# Antibody Fv design against a matrixin family metalloprotease from Vulcanisaeta

Target, matrixin family metalloprotease (possibly one domain of it): MVFTKRLRGEQSLYHLRILKEVLHELGHSFGLDHCADPRCVMYFSNTIEDTDRKGPGYCQRCMARLRSLLR

Starting design, an antibody Fv with heavy chain (HC) and light chain (LC): VH: QVQLVQSGAELKKPGSSVKVSCKASGYDYNYSNINWVKQAPGQGLEWIGRIDSYYGKEHYNQDFKDKATLTVDKSTNTAYMELSSLRSEDTAVYYCARDGPYGSEDWGQGTLVTVSS VL: DIQMTQSPSTLSASVGDRVTITCKASENIYGVLSWYQQKPGKAPKLLIYGADKLATGVPSRFSGSGSGTDFTLTISSLQPDDFATYYCGQDFKYSWTFGQGTKVEVK

The two are predicted to dock like this:
Amino acid sequence: MVFTKRLRGEQSLYHLRILKEVLHELGHSFGLDHCADPRCVMYFSNTIEDTDRKGPGYCQRCMARLRSLLR
Amino acid sequence: QVQLVQSGAELKKPGSSVKVSCKASGYDYNYSNINWVKQAPGQGLEWIGRIDSYYGKEHYNQDFKDKATLTVDKSTNTAYMELSSLRSEDTAVYYCARDGPYGSEDWGQGTLVTVSS
Amino acid sequence: DIQMTQSPSTLSASVGDRVTITCKASENIYGVLSWYQQKPGKAPKLLIYGADKLATGVPSRFSGSGSGTDFTLTISSLQPDDFATYYCGQDFKYSWTFGQGTKVEVK
């Protein structure tokens, strides 16, 4: 179980990285610019560490902007 | 320690141009948006525009579209603002400000541009 | 553009006073509002972001509140270092606009 849990964690990390990339590009397609908040999905990821640090969600500013752009 | 250092004061004649620099030290400027702000003597703050330091994408206040040109040199961590066709109304202190996770957290010291005949 | 209206324009106060400054936006900005302090000859300094969050290193006597269009900066007990001009600013729609400023001066 310990070994299996570790492998599942790596698959989950891989899928989470893909999700972040997709949400980032969706944000751009709806008119969002890059965000300076390193925890926001719209943060520009130059390294894999940047991608892992940011969450899969839009920060308060970007969410408010996205809501406005989708109206 | 992150600092934005702007070029020195400028004394200009009407009709000329000026280029103000804003050099970052202590962080990777390549991932920041840089704002430029005007403050005329005794007046409040007026946003000029913003440039994405990595892509060089510019956004301007409509009032400054024909006045200001924003550029960035990624290799030197330096942003630039050029003001053209200077008039007395362009006399002001000009600030650069780095957009951070909490808004504009880092500001340059300001550059006085004086336009007089 | 979203217009920001700040009041009062000038405020005379003494050390120890509770100071309140208001800022009104021409439309809902969803809390995408910051407060700045500026002293003569100096660049503005960020005090409050997201309407109510204290910036790093800012004394706890500063606080922000509000939502929608109406926002307030409060200084609970004015100190000598707090005599300055204060600005609200919003960048909700990527266009940055500021209030006209409030000068807090010695009574």

All structures and binding outcomes here were computed from predicted complexes; none has been measured.

## HC CDR-H1 and the Ala36 loop

The first mutant carried HC p.Ser32Tyr, in CDR-H1, on the starting design; residues are numbered sequentially along each chain. With this mutation in place, the binder plausibly binds the target better, and the mutant became the running best. Ser32 had no steady contact with the target, and Tyr32 only grazed target Ala36, in a loop. More changed nearby: HC Tyr29 now packed on target Pro38 and Arg53, and HC Tyr31 on Ala36, while HC Arg50 lost its salt bridge with target Asp33. The added aromatic contact in CDR-H1 may have outweighed that lost charge pair.

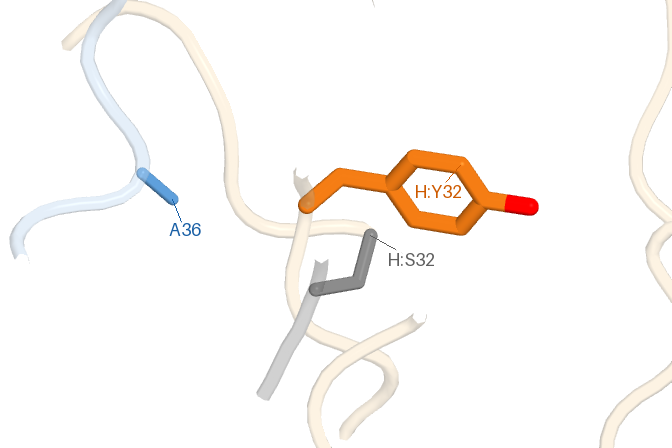
Close-up of HC p.Ser32Tyr beside target Ala36, with the old side chain in gray, the new one in orange and target residues in blue. In every panel, a dashed line is a polar contact in that particular model; the text follows the consensus of the predictions, so the two can differ.

## The CDR-H3 tip and the LC edge of the Arg61 helix

The next mutant combined HC p.Pro101Gly + LC p.Tyr30Asp + LC p.Ala55Gln, in CDR-H3, CDR-L1 and CDR-L2. Together they are expected to strengthen the complex with the target, and all three were carried forward. Pro101 had packed on target Pro38; Gly101 instead made a backbone hydrogen bond to Arg61, on a target helix. Tyr30 had packed on target Ala64 and Ser68; Asp30 kept Ala64 and gained a salt bridge with Arg67. Position 55 had no steady contact before or after. LC Asp91 also packed on Arg61, whereas HC Tyr102 lost its contacts with target Asp37, Gln60 and Arg61. An acidic residue plausibly suits this basic helix, but the three contributions were not separated here.

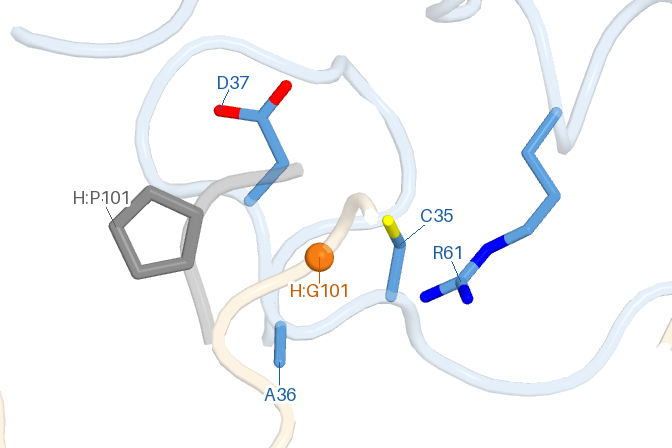
Close-up of HC p.Pro101Gly, the old binder laid onto the new pose, with target Cys35, Ala36, Asp37 and Arg61.

HC p.Tyr102Trp, also in CDR-H3, came next. Introduced into this binder, it is predicted to be a neutral change for binding, so Tyr102 stayed. Tyr102 had only brushed target Arg61, while Trp102 packed on target Asp37 and formed a hydrogen bond to it. The contacts do not explain why this apparent gain brought no predicted benefit.

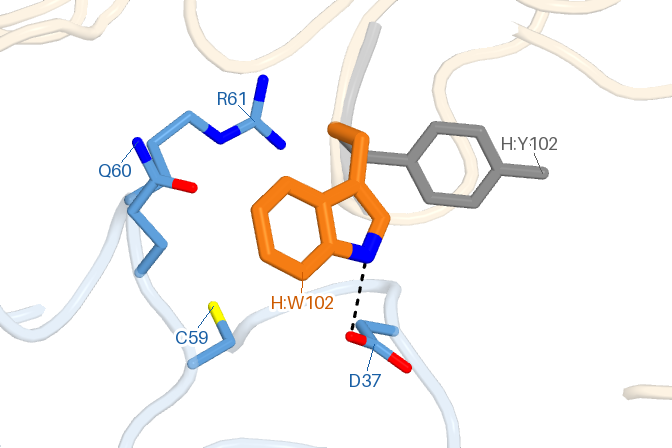
Close-up of HC p.Tyr102Trp with target Asp37, Cys59, Gln60 and Arg61.

HC p.Gly101Pro then restored the original proline in the running best. With it in place, the binder plausibly binds the target worse, and Gly101 was kept. Gly101's backbone hydrogen bond to target Arg61 gave way to proline packing on target Asp37 and Pro38. HC Gly100 lost a backbone-to-backbone hydrogen bond with Asp37, and LC Asp91 no longer packed on Arg61. One inference is that this loop favors glycine, which is small and flexible, over rigid proline. Because this mutant changed position 101 alone, it supports a contribution from glycine within this background.

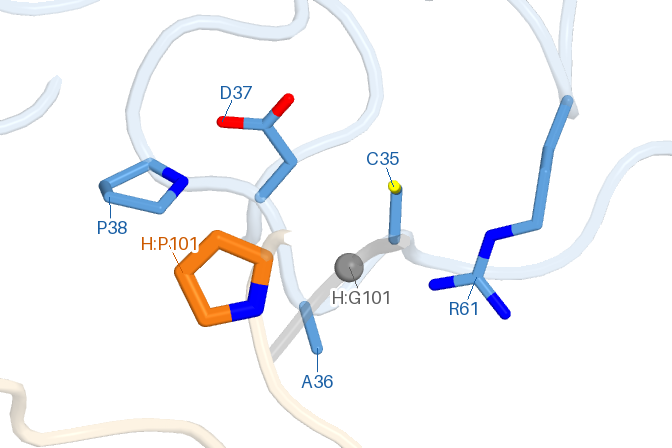
Close-up of HC p.Gly101Pro with target Cys35, Ala36, Asp37, Pro38 and Arg61.

## The His34 to Phe44 surface and the LC helix contacts

The following mutant joined HC p.Asn33Tyr + LC p.Phe92Leu, in CDR-H1 and CDR-L3. The pair is expected to strengthen the complex with the target, and both mutations entered the running best. Asn33 had scarcely reached target Ala36; Tyr33 packed on His34 and Ala36, and its side chain made a hydrogen bond to the backbone of His34. Leu92 reproduced the contacts of Phe92: packing on target Ala64, Arg65 and Ser68, plus a backbone hydrogen bond to Arg65. Three contacts were lost: HC Tyr31 with Ala36, HC Gly100 with Asp37, and the packing of LC Asp91 on Arg61. Tyrosine's larger, still polar side chain is a plausible source of the gain, though the pair was not split.

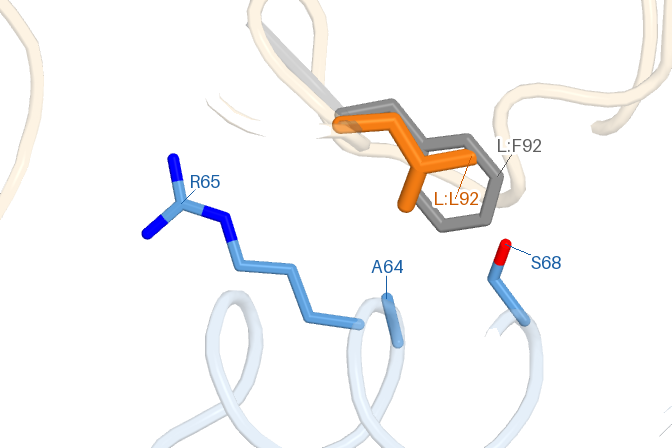
Close-up of LC p.Phe92Leu with target Ala64, Arg65 and Ser68.

HC p.Asp52Glu + HC p.Tyr55Phe + LC p.Lys93Arg covered two CDR-H2 positions and one in CDR-L3. Introduced into this binder, the set is predicted to be a neutral change for binding, and none was carried forward. Position 52 had no steady target contact with either acid. Phe55 packed on target Phe44 just as Tyr55 had, so the aromatic ring may matter more there than the hydroxyl. Lys93 had grazed target Ser68, and Arg93 made a hydrogen bond to it.

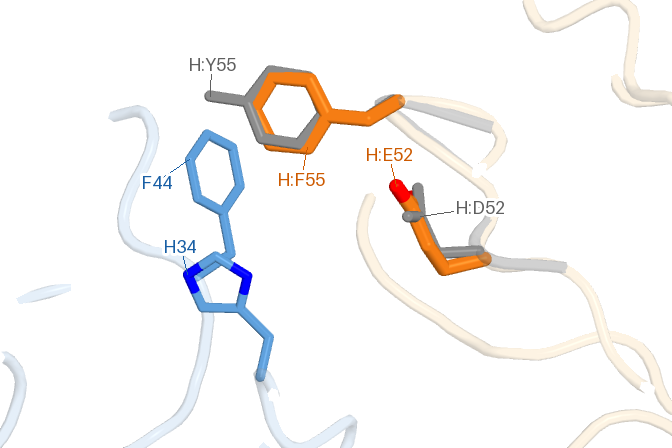
Close-up of HC p.Tyr55Phe and HC p.Asp52Glu with target His34 and Phe44.

HC p.Tyr31Leu + HC p.Gly100Phe altered CDR-H1 and CDR-H3. With both in place, the binder plausibly binds the target worse, and the running best stood. Tyr31 had packed on target His34, Cys35, Tyr43 and Phe44; Leu31 kept only His34 and Phe44. Gly100 had lightly touched Ala36, Asp37 and Pro38, while Phe100 made a backbone-to-backbone hydrogen bond with Asp37. HC Asn30 gained a hydrogen bond to target Asp50, but HC Tyr29 lost Arg53 and HC Tyr54 lost Asn46. Leucine's smaller, non-aromatic side chain may cover this surface less well, although Gly100Phe could share the blame.

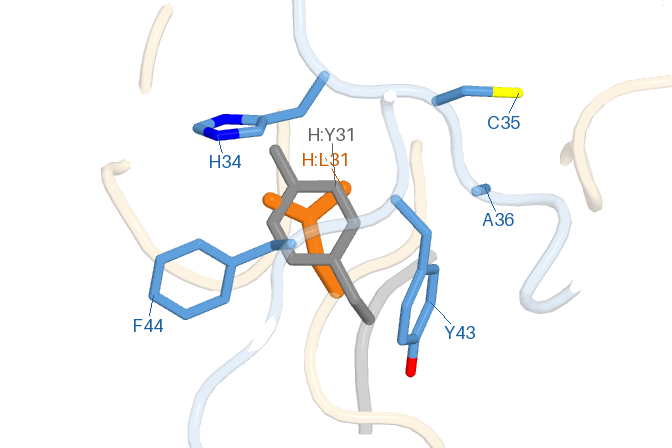
Close-up of HC p.Tyr31Leu with target His34, Cys35, Ala36, Tyr43 and Phe44.

## The Asp33 charge pair and the Arg61 contact

HC p.Tyr54Trp + HC p.Lys57Asn + HC p.Tyr102Arg changed two CDR-H2 positions and one in CDR-H3. The combination is expected to leave the complex with the target unchanged, and the earlier residues were retained. Trp54 still packed on target Phe44 and Asn46 but lost Tyr54's hydrogen bond to Asn46. Lys57 had formed a salt bridge with target Asp33; Asn57 made no steady contact. Tyr102's packing on Asp37 became a slight touch of Arg61 by Arg102. HC Arg50 now formed a salt bridge with Asp33, though it also lay near the like-charged target Arg65. That replacement charge pair may have offset the loss of Lys57's.

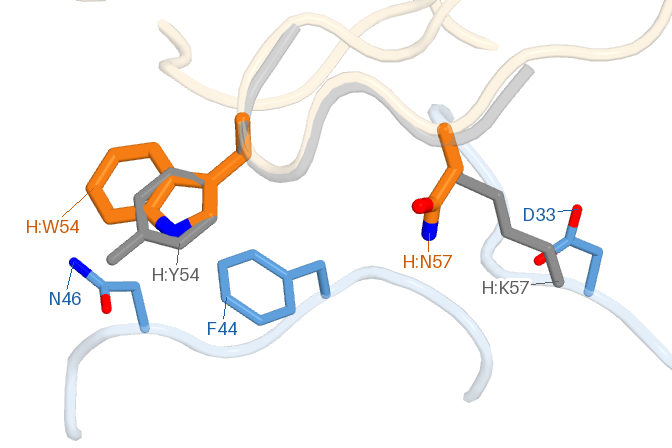
Close-up of HC p.Tyr54Trp and HC p.Lys57Asn with target Asp33, Phe44 and Asn46.

HC p.Asp99Glu + LC p.Lys93Arg paired a CDR-H3 acid with the CDR-L3 position seen before. Introduced into this binder, they are predicted to be a neutral change for binding, and neither was kept. Glu99 preserved Asp99's salt bridge with target Arg61, which may be why the longer acid was tolerated. Arg93 again made a hydrogen bond to target Ser68. HC Arg50 paired with Asp33 while sitting near Arg65, and HC Tyr102 packed on Arg61, but HC Gly101 lost its backbone hydrogen bond to Arg61.

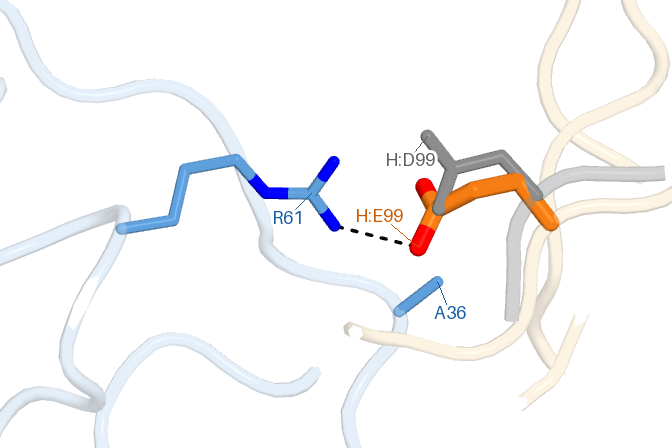
Close-up of HC p.Asp99Glu with target Ala36 and Arg61.

## The CDR-H1 rim and its tyrosines

HC p.Asp28Ser lay at the start of CDR-H1. With this mutation in place, the binder plausibly binds the target about the same, and Asp28 remained. Neither Asp28 nor Ser28 made a steady target contact, and no other contact changed, which fits the flat outcome.

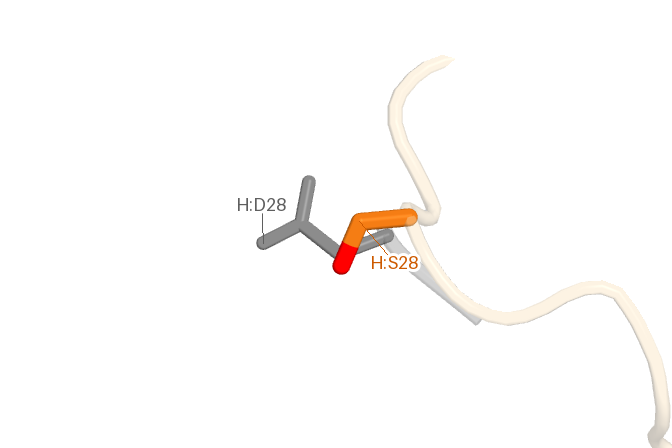
Close-up of HC p.Asp28Ser, with no target residue close enough to be drawn.

HC p.Tyr29Trp + HC p.Tyr31Ile + LC p.Val32Thr changed two CDR-H1 positions and one in CDR-L1. The set is expected to weaken the complex with the target by a large margin, and it was not carried forward. Tyr29 had packed on target Pro38 and Arg53; Trp29 made no steady contact. Tyr31's broad packing shrank to Ala36 and Tyr43 with Ile31, whereas Thr32 still packed on Arg61 as Val32 had. The modelled pose shifted: HC Asp28 and Asn30 gained contacts around Phe44 and Asn46, but HC Tyr33 lost its hydrogen bond to His34 and its packing on Ala36, and HC Tyr54 its hydrogen bond to Asn46. Loss of aromatic contact in CDR-H1 is a likely factor, though no single mutation can be blamed.

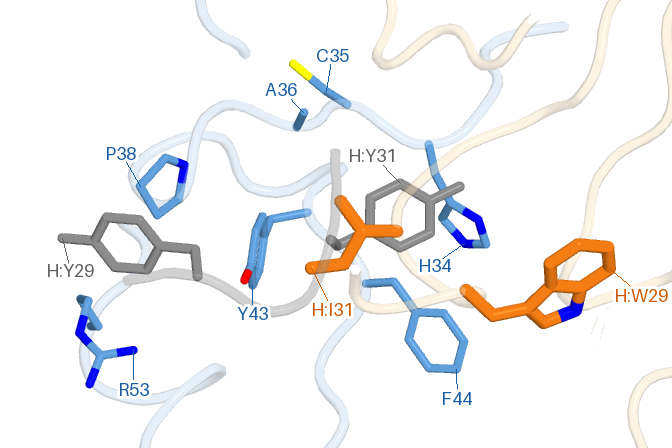
Close-up of HC p.Tyr31Ile and HC p.Tyr29Trp with target His34, Cys35, Ala36, Pro38, Tyr43, Phe44 and Arg53.

## CDR-H3 and the LC acids over the basic helix

HC p.Gly101Gln + LC p.Asp91Gly changed CDR-H3 and CDR-L3. Introduced into this binder, the pair is predicted to be a setback for binding, so both original residues stayed. Gln101 packed on target Asp37, and HC Gly100 took over the backbone hydrogen bond to Arg61. Gly91 kept Asp91's backbone hydrogen bond to Arg65 but, without an acidic side chain, lost the salt bridges with Arg61 and Arg65. HC Arg50 regained Asp33, while LC Gly50 lost its backbone hydrogen bond to Gln60 and LC Leu92 its packing on Ser68. The missing negative charge probably hurt, but the change at 101 may have contributed.

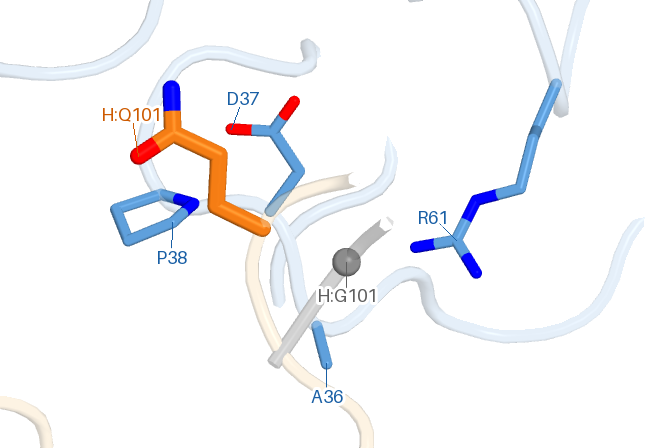
Close-up of HC p.Gly101Gln with target Ala36, Asp37, Pro38 and Arg61.

HC p.Gly101Pro + LC p.Asp30Tyr returned two positions to their starting residues. With both in place, the binder plausibly binds the target worse, and the running best was unchanged. Pro101 packed on target Asp37, and HC Gly100 again supplied a backbone hydrogen bond to Arg61. Tyr30 packed on Ala64, Arg67 and Ser68 but gave up Asp30's salt bridge with Arg67. LC Gly50 lost its hydrogen bond to Gln60. Since Gly101Pro alone was already predicted to be worse, the share due to Asp30Tyr remains open.

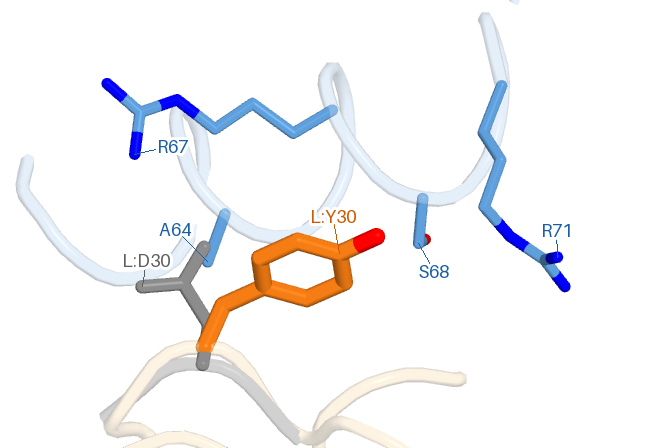
Close-up of LC p.Asp30Tyr with target Ala64, Arg67, Ser68 and Arg71.

LC p.Lys93Arg, in CDR-L3, was then made alone. It is expected to leave the complex with the target unchanged, and Lys93 was kept. Arg93 exchanged a glancing touch for a hydrogen bond to target Ser68, and LC Asp30 gained a salt bridge with Arg71, but HC Tyr54 lost its contacts with Asn46. These gains and losses may simply balance.

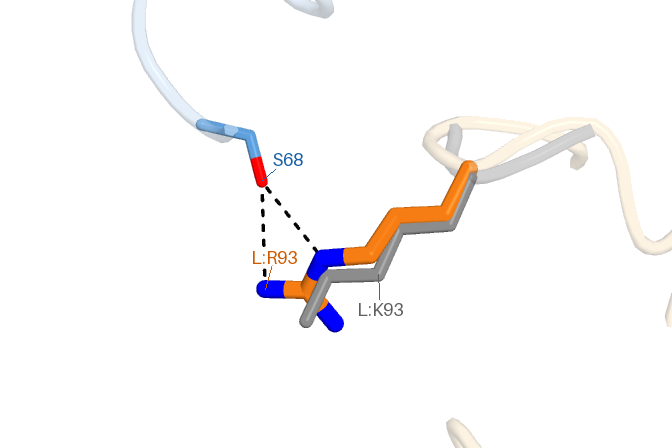
Close-up of LC p.Lys93Arg with target Ser68.

## The tyrosines facing Phe44

HC p.Tyr29Phe + HC p.Tyr54Ser + HC p.Tyr55Phe changed one CDR-H1 and two CDR-H2 positions. Introduced into this binder, the set is predicted to be a large setback for binding, and it was not adopted. Phe29 lost Tyr29's packing on target Pro38 and Arg53. Ser54 barely met Phe44 and lost Asn46, while Phe55 still packed on Phe44. HC Tyr31 moved its contacts from His34 and Phe44 to Asp50, and HC Tyr32 packed on Ala36. Replacing aromatic Tyr54 with small serine plausibly cost contact, but Tyr29Phe may also matter.

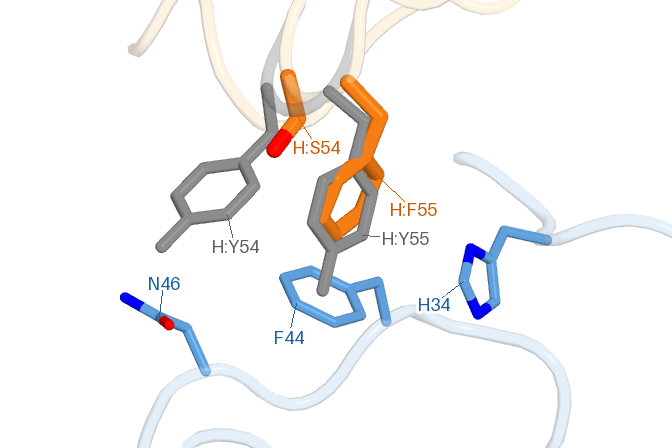
Close-up of HC p.Tyr55Phe and HC p.Tyr54Ser with target His34, Phe44 and Asn46.

## The best design

The overall best was the mutant that added HC p.Asn33Tyr + LC p.Phe92Leu to HC p.Ser32Tyr + HC p.Pro101Gly + LC p.Tyr30Asp + LC p.Ala55Gln. It is predicted to bind far better than the starting design, with moderate confidence in its modelled interface.

Final design, HC and LC: VH: QVQLVQSGAELKKPGSSVKVSCKASGYDYNYYYINWVKQAPGQGLEWIGRIDSYYGKEHYNQDFKDKATLTVDKSTNTAYMELSSLRSEDTAVYYCARDGGYGSEDWGQGTLVTVSS VL: DIQMTQSPSTLSASVGDRVTITCKASENIDGVLSWYQQKPGKAPKLLIYGADKLQTGVPSRFSGSGSGTDFTLTISSLQPDDFATYYCGQDLKYSWTFGQGTKVEVK

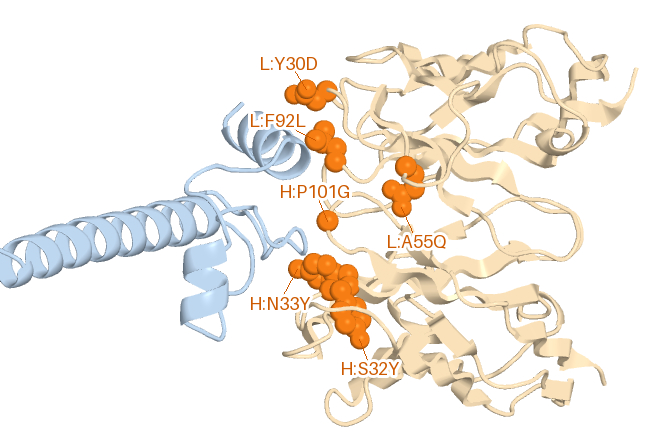
The whole final complex, with the target in pale blue, the binder in pale orange and the side chains that differ from the start as orange spheres.

## What this target wants from a binder

The predictions favor an aromatic HC surface over the target's His34 to Phe44 loops. Tyrosines at HC 29, 31 and 33 serve it well; replacing 29 or 31 accompanied losses, always alongside other mutations. HC 54 appears to want a large aromatic, since tryptophan was tolerated in a neutral set and serine appeared in a much worse one. At HC 55, phenylalanine kept the contact with Phe44.

Against the basic helix bearing Arg61, Arg65 and Arg67, the predictions favor acids: Asp or Glu at HC 99, and Asp at LC 91 and, less certainly, LC 30. LC 92 can be leucine, packing beside Arg65. Asp33 favors a basic partner, which either HC Lys57 or HC Arg50 can supply.

Glycine is the favored residue at HC 101; proline there was predicted to be worse on its own, and glutamine was worse in a pair. It is best to avoid stripping aromatics from CDR-H1 or acids from the LC. HC 28 and LC 93 offer little leverage, as their lone substitutions were predicted to be neutral.